The binder covers the N-terminal stretch of an acyltransferase from Prevotella merdae, a surface of short strands and the loops that connect them. Nothing here comes from a binding experiment: the structures and the effects of every change are computed.

The target sequence is: MIGNNSFICQGKESTIIFGDGFMATTSLKLISFKSVEFGKKNIFGWDCVVMDTNFHPLYDVKKKEFRKGYGPIKIGNDNWFAAQCKVMHSVSTPERCIFAFGSIITKSKSFEPYCVHGGNPIRILSHDVMLDYNHYMIDNYSE

The starting binder, a 63-residue minibinder, is: ESSDGLRSEVKDNQLKITDEDDPDESMIFPINEQYPGAKLEFTFKGKKFEFIKDDDDELKEIK

Here is the predicted structure of the unmutated complex.
Amino acid sequence: MIGNNSFICQGKESTIIFGDGFMATTSLKLISFKSVEFGKKNIFGWDCVVMDTNFHPLYDVKKKEFRKGYGPIKIGNDNWFAAQCKVMHSVSTPERCIFAFGSIITKSKSFEPYCVHGGNPIRILSHDVMLDYNHYMIDNYSE
Amino acid sequence: ESSDGLRSEVKDNQLKITDEDDPDESMIFPINEQYPGAKLEFTFKGKKFEFIKDDDDELKEIK
């Protein structure tokens, strides 16, 4: 399920794969010029970006060479990306990761199952937690 | 045409997958910009659907 105001853009010869149970609420921006693969039961909150290219290569002034500004994204199973998360090029995640609101997710970090990741730079904020798909919505806001 | 009751349709810049046995369950994908050779794959209720953007600027299902 991909919600309203979402944007999907695919470059020449690119590939996007959605595993079973994929859900994004509203305003997902998904841009692939290489490849983006999602495992099963991934959930994205509002206003998320998934983007496997920076489009514009940067010139490294010390090494006198262009940096590679793109790479495949591969997301494991059962991940939850809260609203306004940004998944940049060359990111790989395992299963059962949680990414807090507004996370910027880059290839230079490794992520761990059953952990909440957040902050800038991104880091582990909490351990030993998961989204329970049998009860993943708060249905009673008392006390 | 499908033995599992799942049907795909591409219309008006949208890809729609419908479960004919449960018509309230459907999946709708916006198709905003795709260049020739772009491939889109998704699994819905255990069935894989594959599409490719052809040279005539049409998104076609690979069966």

At the outset, the binder's fourth strand pairs with the target backbone from S14 to F18, while the loop before it runs along target residues I8 to E13. Below, target residues are always identified as such, and all others belong to the binder. Each variant is built on and compared with the reference, meaning the best design so far.

With Q34->M, the modelled interface improves. This loop glutamine both hydrogen-bonds to target Q10 and packs against it, whereas methionine only packs. P30 and N32 also lose some packing, so the contacts do not explain the gain, though they suggest the hydrogen bond is dispensable. This variant becomes the reference.

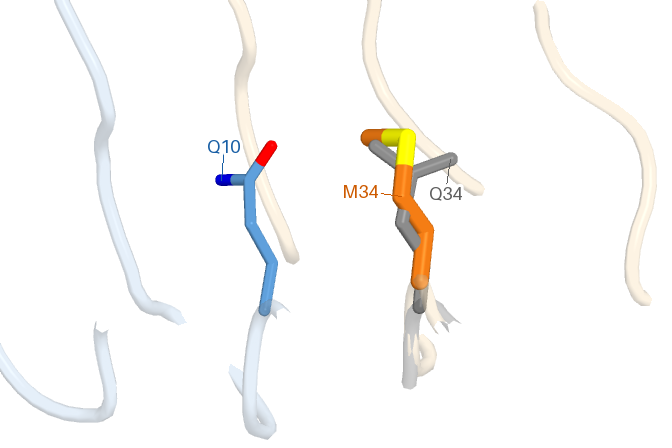
Q34->M beside target Q10, with the old side chain in gray, the new one in orange and the target in blue. The close-ups each come from a single predicted structure, whose polar contacts are dashed; the discussion ignores those that don't recur across predictions.

Y35->E leaves predicted binding unchanged. Glutamate keeps the backbone hydrogen bond to target Q10 and the packing on target G11 and K12, so this loop position seems not to need an aromatic ring. The reference retains tyrosine.

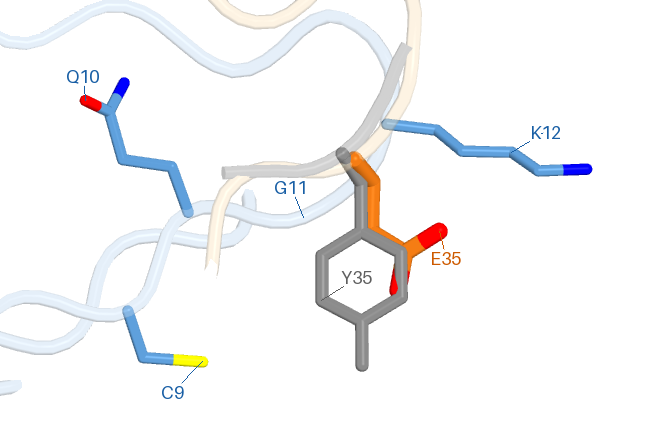
Y35->E with target C9, Q10, G11 and K12.

A38->F is predicted to impair binding severely. Alanine, on the fourth strand, tucks its methyl group against target Q10. With phenylalanine, the binder cannot be placed reliably on the target at all, plausibly because the ring has no room between the chains.

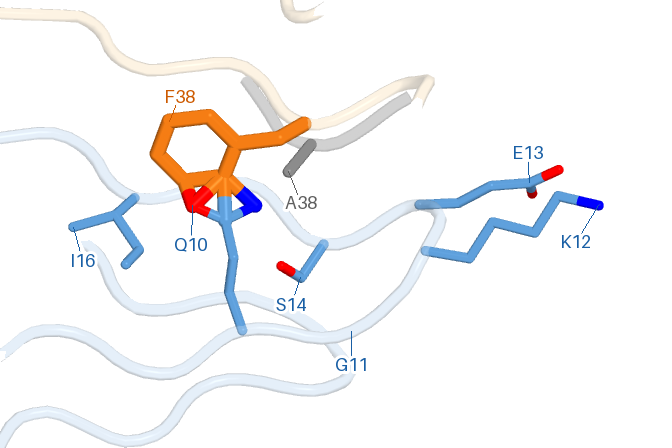
A38->F with target residues Q10 to S14 and I16.

With A38->D, the modelled interface deteriorates sharply. Aspartate still touches target Q10 and adds hydrogen bonds to the backbone of target E13 and S14. However, Y35 and P36 lose their backbone bonds to target Q10 and E13. The larger, charged group may unsettle the loop, and new contacts at P30 and N32 do not compensate. Alanine stays.

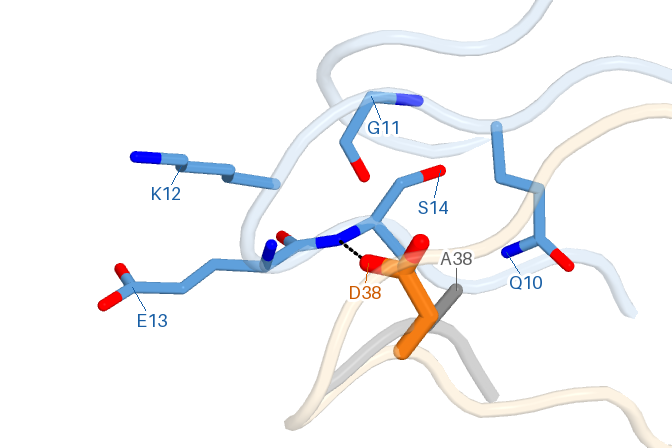
A38->D with target residues Q10 to S14.

The variant combining K39->R and F42->V is predicted to bind far better. Arginine preserves lysine's backbone bonds to target Q10, S14 and I16, though not its packing on target T15. Valine only grazes target F18, on which phenylalanine rested. Further along, T43 gains contact with target G19, and the K45 and G46 backbones regain bonds to target D20. Less bulk at 42 may let this end settle, but neither change is tested alone. Both enter the reference.

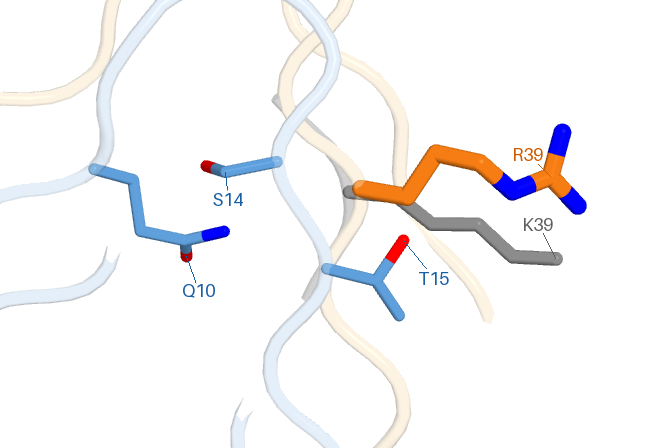
K39->R with target Q10, S14 and T15.

For T43->N with K45->T, predicted binding is greatly reduced. Both positions keep their backbone bonds, to target F18 and D20 respectively, and asparagine even adds one to the target F18 backbone. The contacts do not account for the loss. Possibly threonine's branched side chain steadies the strand at 43, or lysine's charge suits the acidic target D20. The pair is dropped.

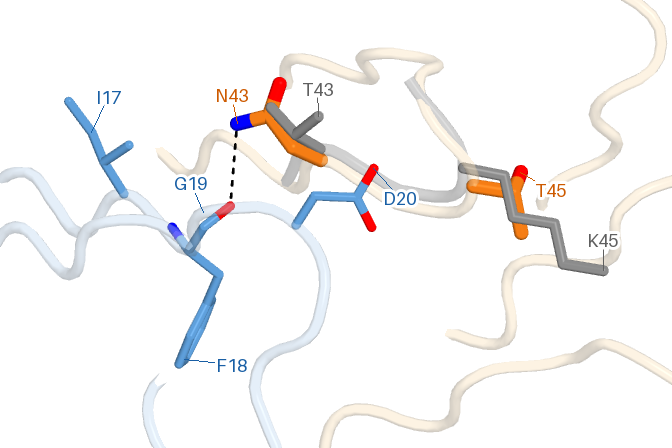
T43->N and K45->T with target I17, F18, G19 and D20.

Together, M27->N, L40->M and V42->M are predicted to impair binding heavily. Asparagine trades packing on target M1 for a bond to its backbone. M40 keeps target F18 but exchanges target I16 for I8, while M42 packs on target F18 and T43 loses target G19. Flexible methionines may fit this hydrophobic patch less well than leucine and valine, although the change at 27 could contribute. None is kept.

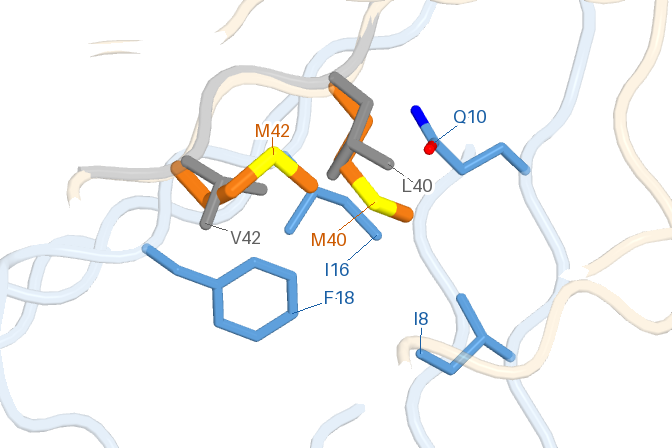
L40->M and V42->M with target I8, Q10, I16 and F18.

Y35->V plus R39->Y is predicted to bind worse. Valine reproduces tyrosine's contacts with target Q10, G11 and K12, and Y39 holds arginine's backbone bonds while adding packing on target T15. No lost contact explains the result. Removing the positive charge near target E13 is one possibility, and placing a branched valine in the loop is another. The reference stands.

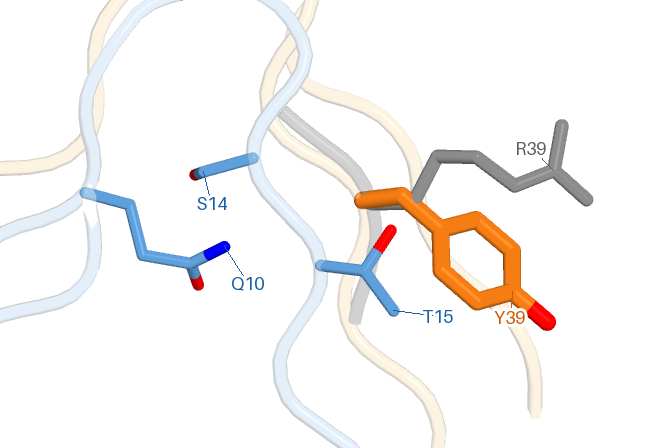
R39->Y with target Q10, S14 and T15.

When E33->S, A38->S and E41->R are combined, the modelled interface deteriorates. S33 still meets target F7, C9 and Q10, and S38 still touches target Q10. R41 keeps the strand pairing and the packing on target I17, and also reaches target T15. Given the earlier results at 38, a hydroxyl in that close space is suspect, but the charge reversal at 41 could matter too. These changes are discarded.

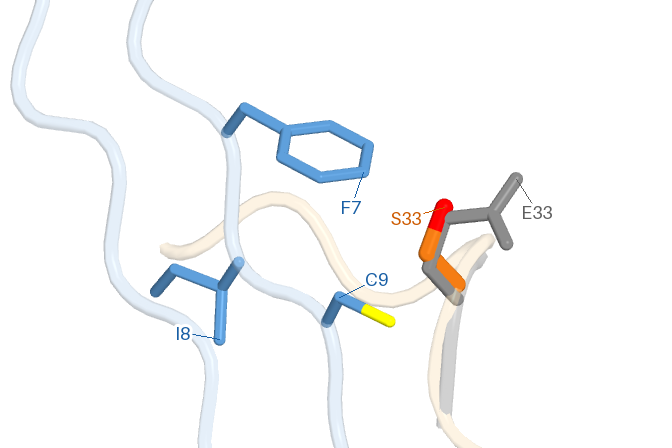
E33->S with target F7, I8 and C9.

With S26->Y, E33->N and Y35->E, predicted binding is improved. Y26 brushes target M1, where serine had no lasting contact. N33 retains glutamate's packing on target F7 and C9 and its backbone bond to target Q10, while E35 adds a hydrogen bond to the target K12 backbone. Since Y35->E made no difference alone, the gain probably involves the other changes or the combination. All three join the reference.

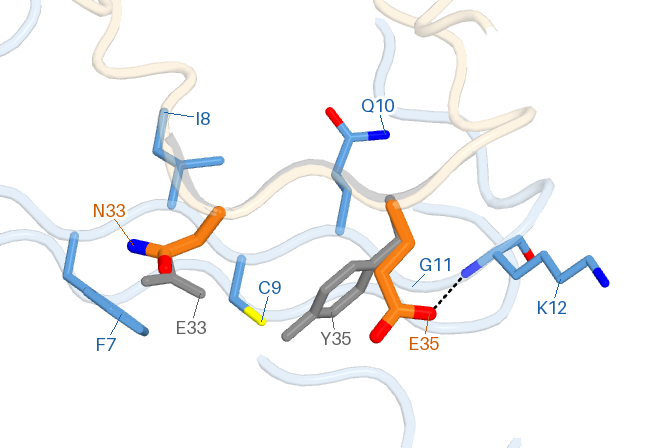
E33->N and Y35->E with target residues F7 to K12.

Q14->I, M27->Q and N32->G together are predicted to impair binding. Position 14 stays clear of the target. Q27 gives up packing on target M1 and bonds to the target F22 backbone, and G32 makes a backbone bond with target I8. Meanwhile P30 shifts from target I8 to I2 and S6, and N33 loses target F7 and C9. Glycine may let the loop rearrange unfavorably. The reference is retained.

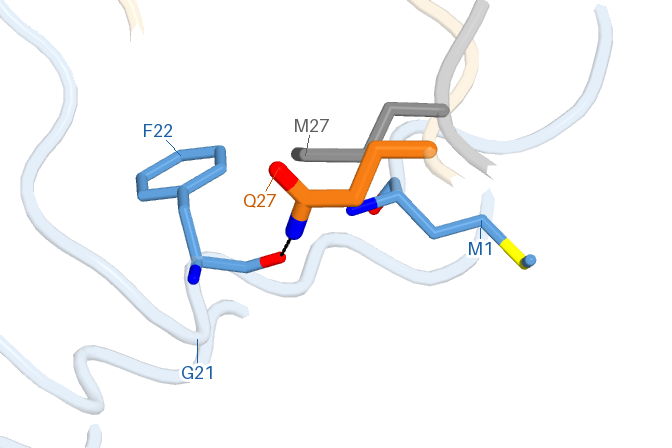
M27->Q with target M1, G21 and F22.

After N13->G, predicted binding is unchanged. Neither residue makes steady contact with the target from this loop, and the change is not adopted.

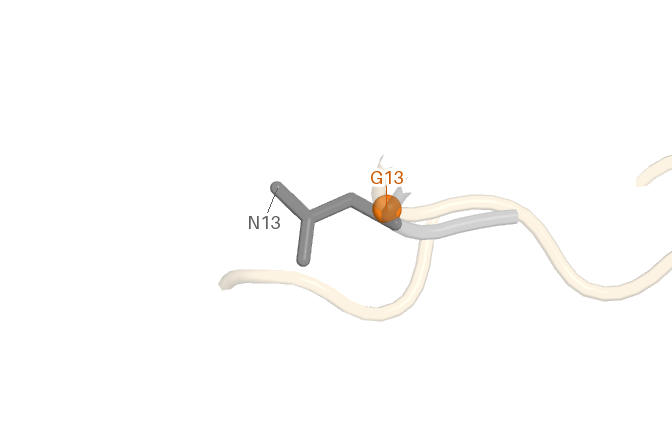
N13->G, with no target residue close enough to show.

The variant with S2->N, M27->Q and E50->K is predicted to bind about as well as the reference, which stays. Positions 2 and 50 lie off the interface. This time Q27 keeps methionine's packing on target M1 while bonding to the target F22 backbone, suggesting that the earlier loss involved Q14->I or N32->G.

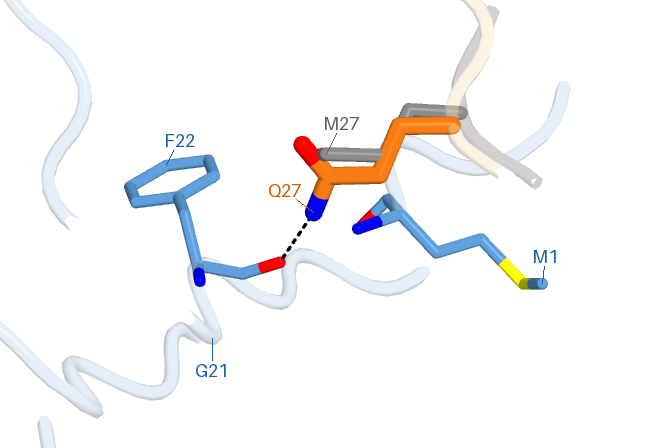
M27->Q alongside target M1, G21 and F22.

M27->Q with I28->T leaves the modelled interface about level. Q27 again contacts target M1 and F22, and threonine, like isoleucine, only skims target I2. This part of the third strand appears to tolerate these polar residues without benefiting, and neither is kept.

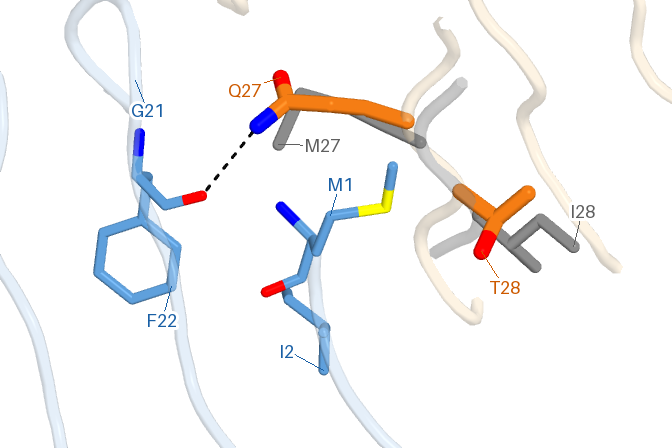
M27->Q and I28->T with target M1, I2, G21 and F22.

V10->T has no appreciable effect on predicted binding. The two side chains are similar in shape, and neither engages the target from the first strand. Valine remains.

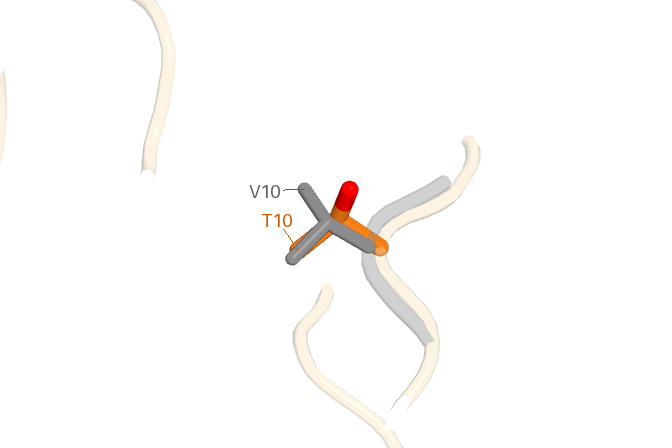
V10->T, with no target residue nearby.

With D54->T, predicted binding is essentially unchanged. The change removes a charge from the fifth strand, where neither residue contacts the target steadily, and it is not carried forward.

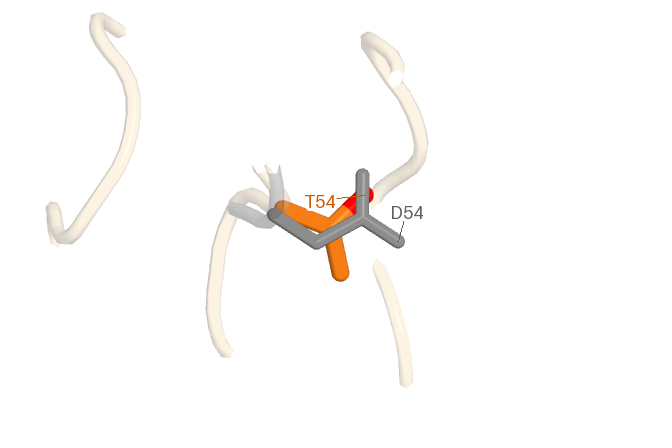
D54->T, with no target residue in range.

For M27->V, F29->W and R39->I, the modelled interface deteriorates. The partners stay the same: target M1 for 27, target I2 and F18 for 29, and target Q10 and S14 to I16 for 39. The contacts therefore offer no explanation. Tryptophan may be too bulky, or the charge at 39 may be missed, as with the earlier tyrosine. The reference holds.

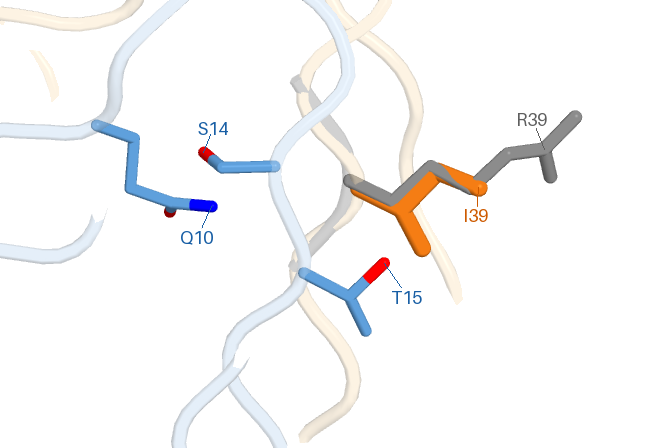
R39->I with target Q10, S14 and T15.

A38->G with V42->I is predicted to bind much worse. Glycine replaces alanine's packing on target Q10 with glancing contacts to target Q10, G11, E13 and S14, while isoleucine, like valine, hardly reaches target F18. Losing the methyl group probably leaves a gap and loosens the backbone, though extra bulk at 42 may share responsibility. Both are set aside.

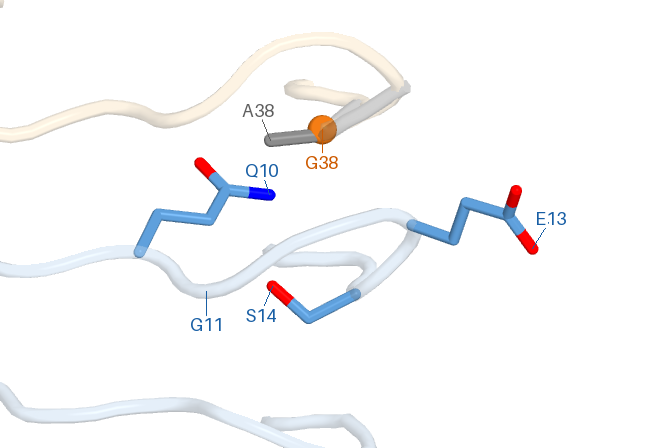
A38->G with target Q10, G11, E13 and S14.

Combining S2->N, D55->E and K63->N leaves predicted binding unchanged. All sit in loops with no steady target contact before or after, and none is adopted.

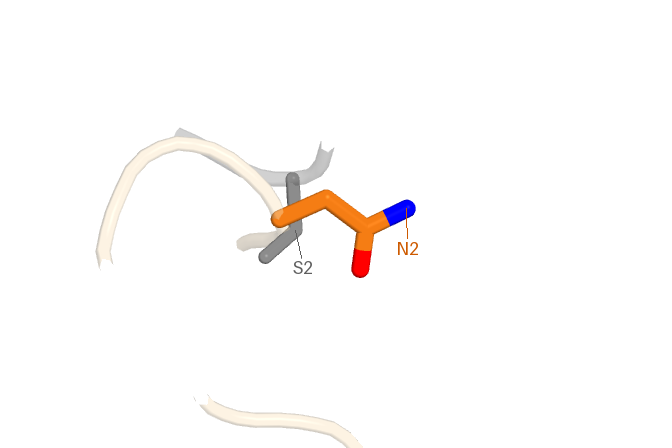
S2->N, with no target residue close by.

The best design overall carries S26->Y, E33->N, Q34->M, Y35->E, K39->R and F42->V. It is predicted to bind far better than the starting binder, and its interface is modelled with confidence.

Its sequence is: ESSDGLRSEVKDNQLKITDEDDPDEYMIFPINNMEPGARLEVTFKGKKFEFIKDDDDELKEIK

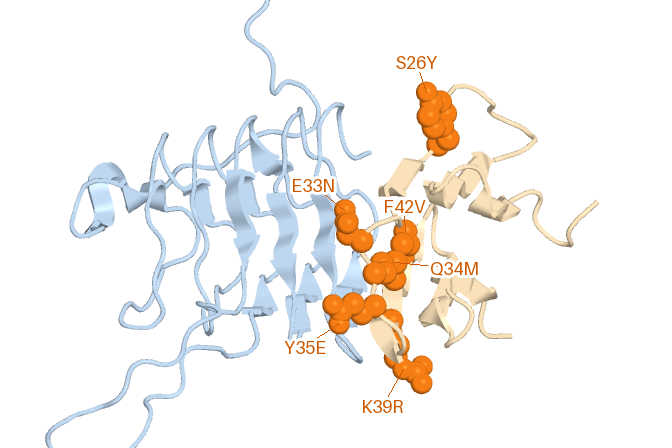
The whole final complex, with the target in pale blue, the binder in pale orange and the side chains that differ from the start as orange spheres.

For this target, the predictions favor a binder that follows its backbone closely. N33, E35 and P36 make backbone bonds with target Q10 and E13, R39, E41 and T43 pair with target S14, I16 and F18, and K45 and G46 hold target D20. Hydrophobic packing comes from F29 and L40 against target I2, I16 and F18, and from M34 against target Q10.

The clearest side-chain preference is alanine at 38, where every replacement comes with reduced predicted binding. Less certainly, because the changes come in groups, the models favor arginine at 39, a compact valine at 42, threonine at 43 and lysine at 45. Position 35 accepts tyrosine or glutamate, and 27 accepts methionine or glutamine.

The predictions argue against bulk or charge at 38 and suggest caution with glycine at 32 or 38 and with larger residues at 29 or 42. Extra hydrogen bonds do not reliably improve the modelled interface, and variants that change only positions away from the target bring no predicted gain.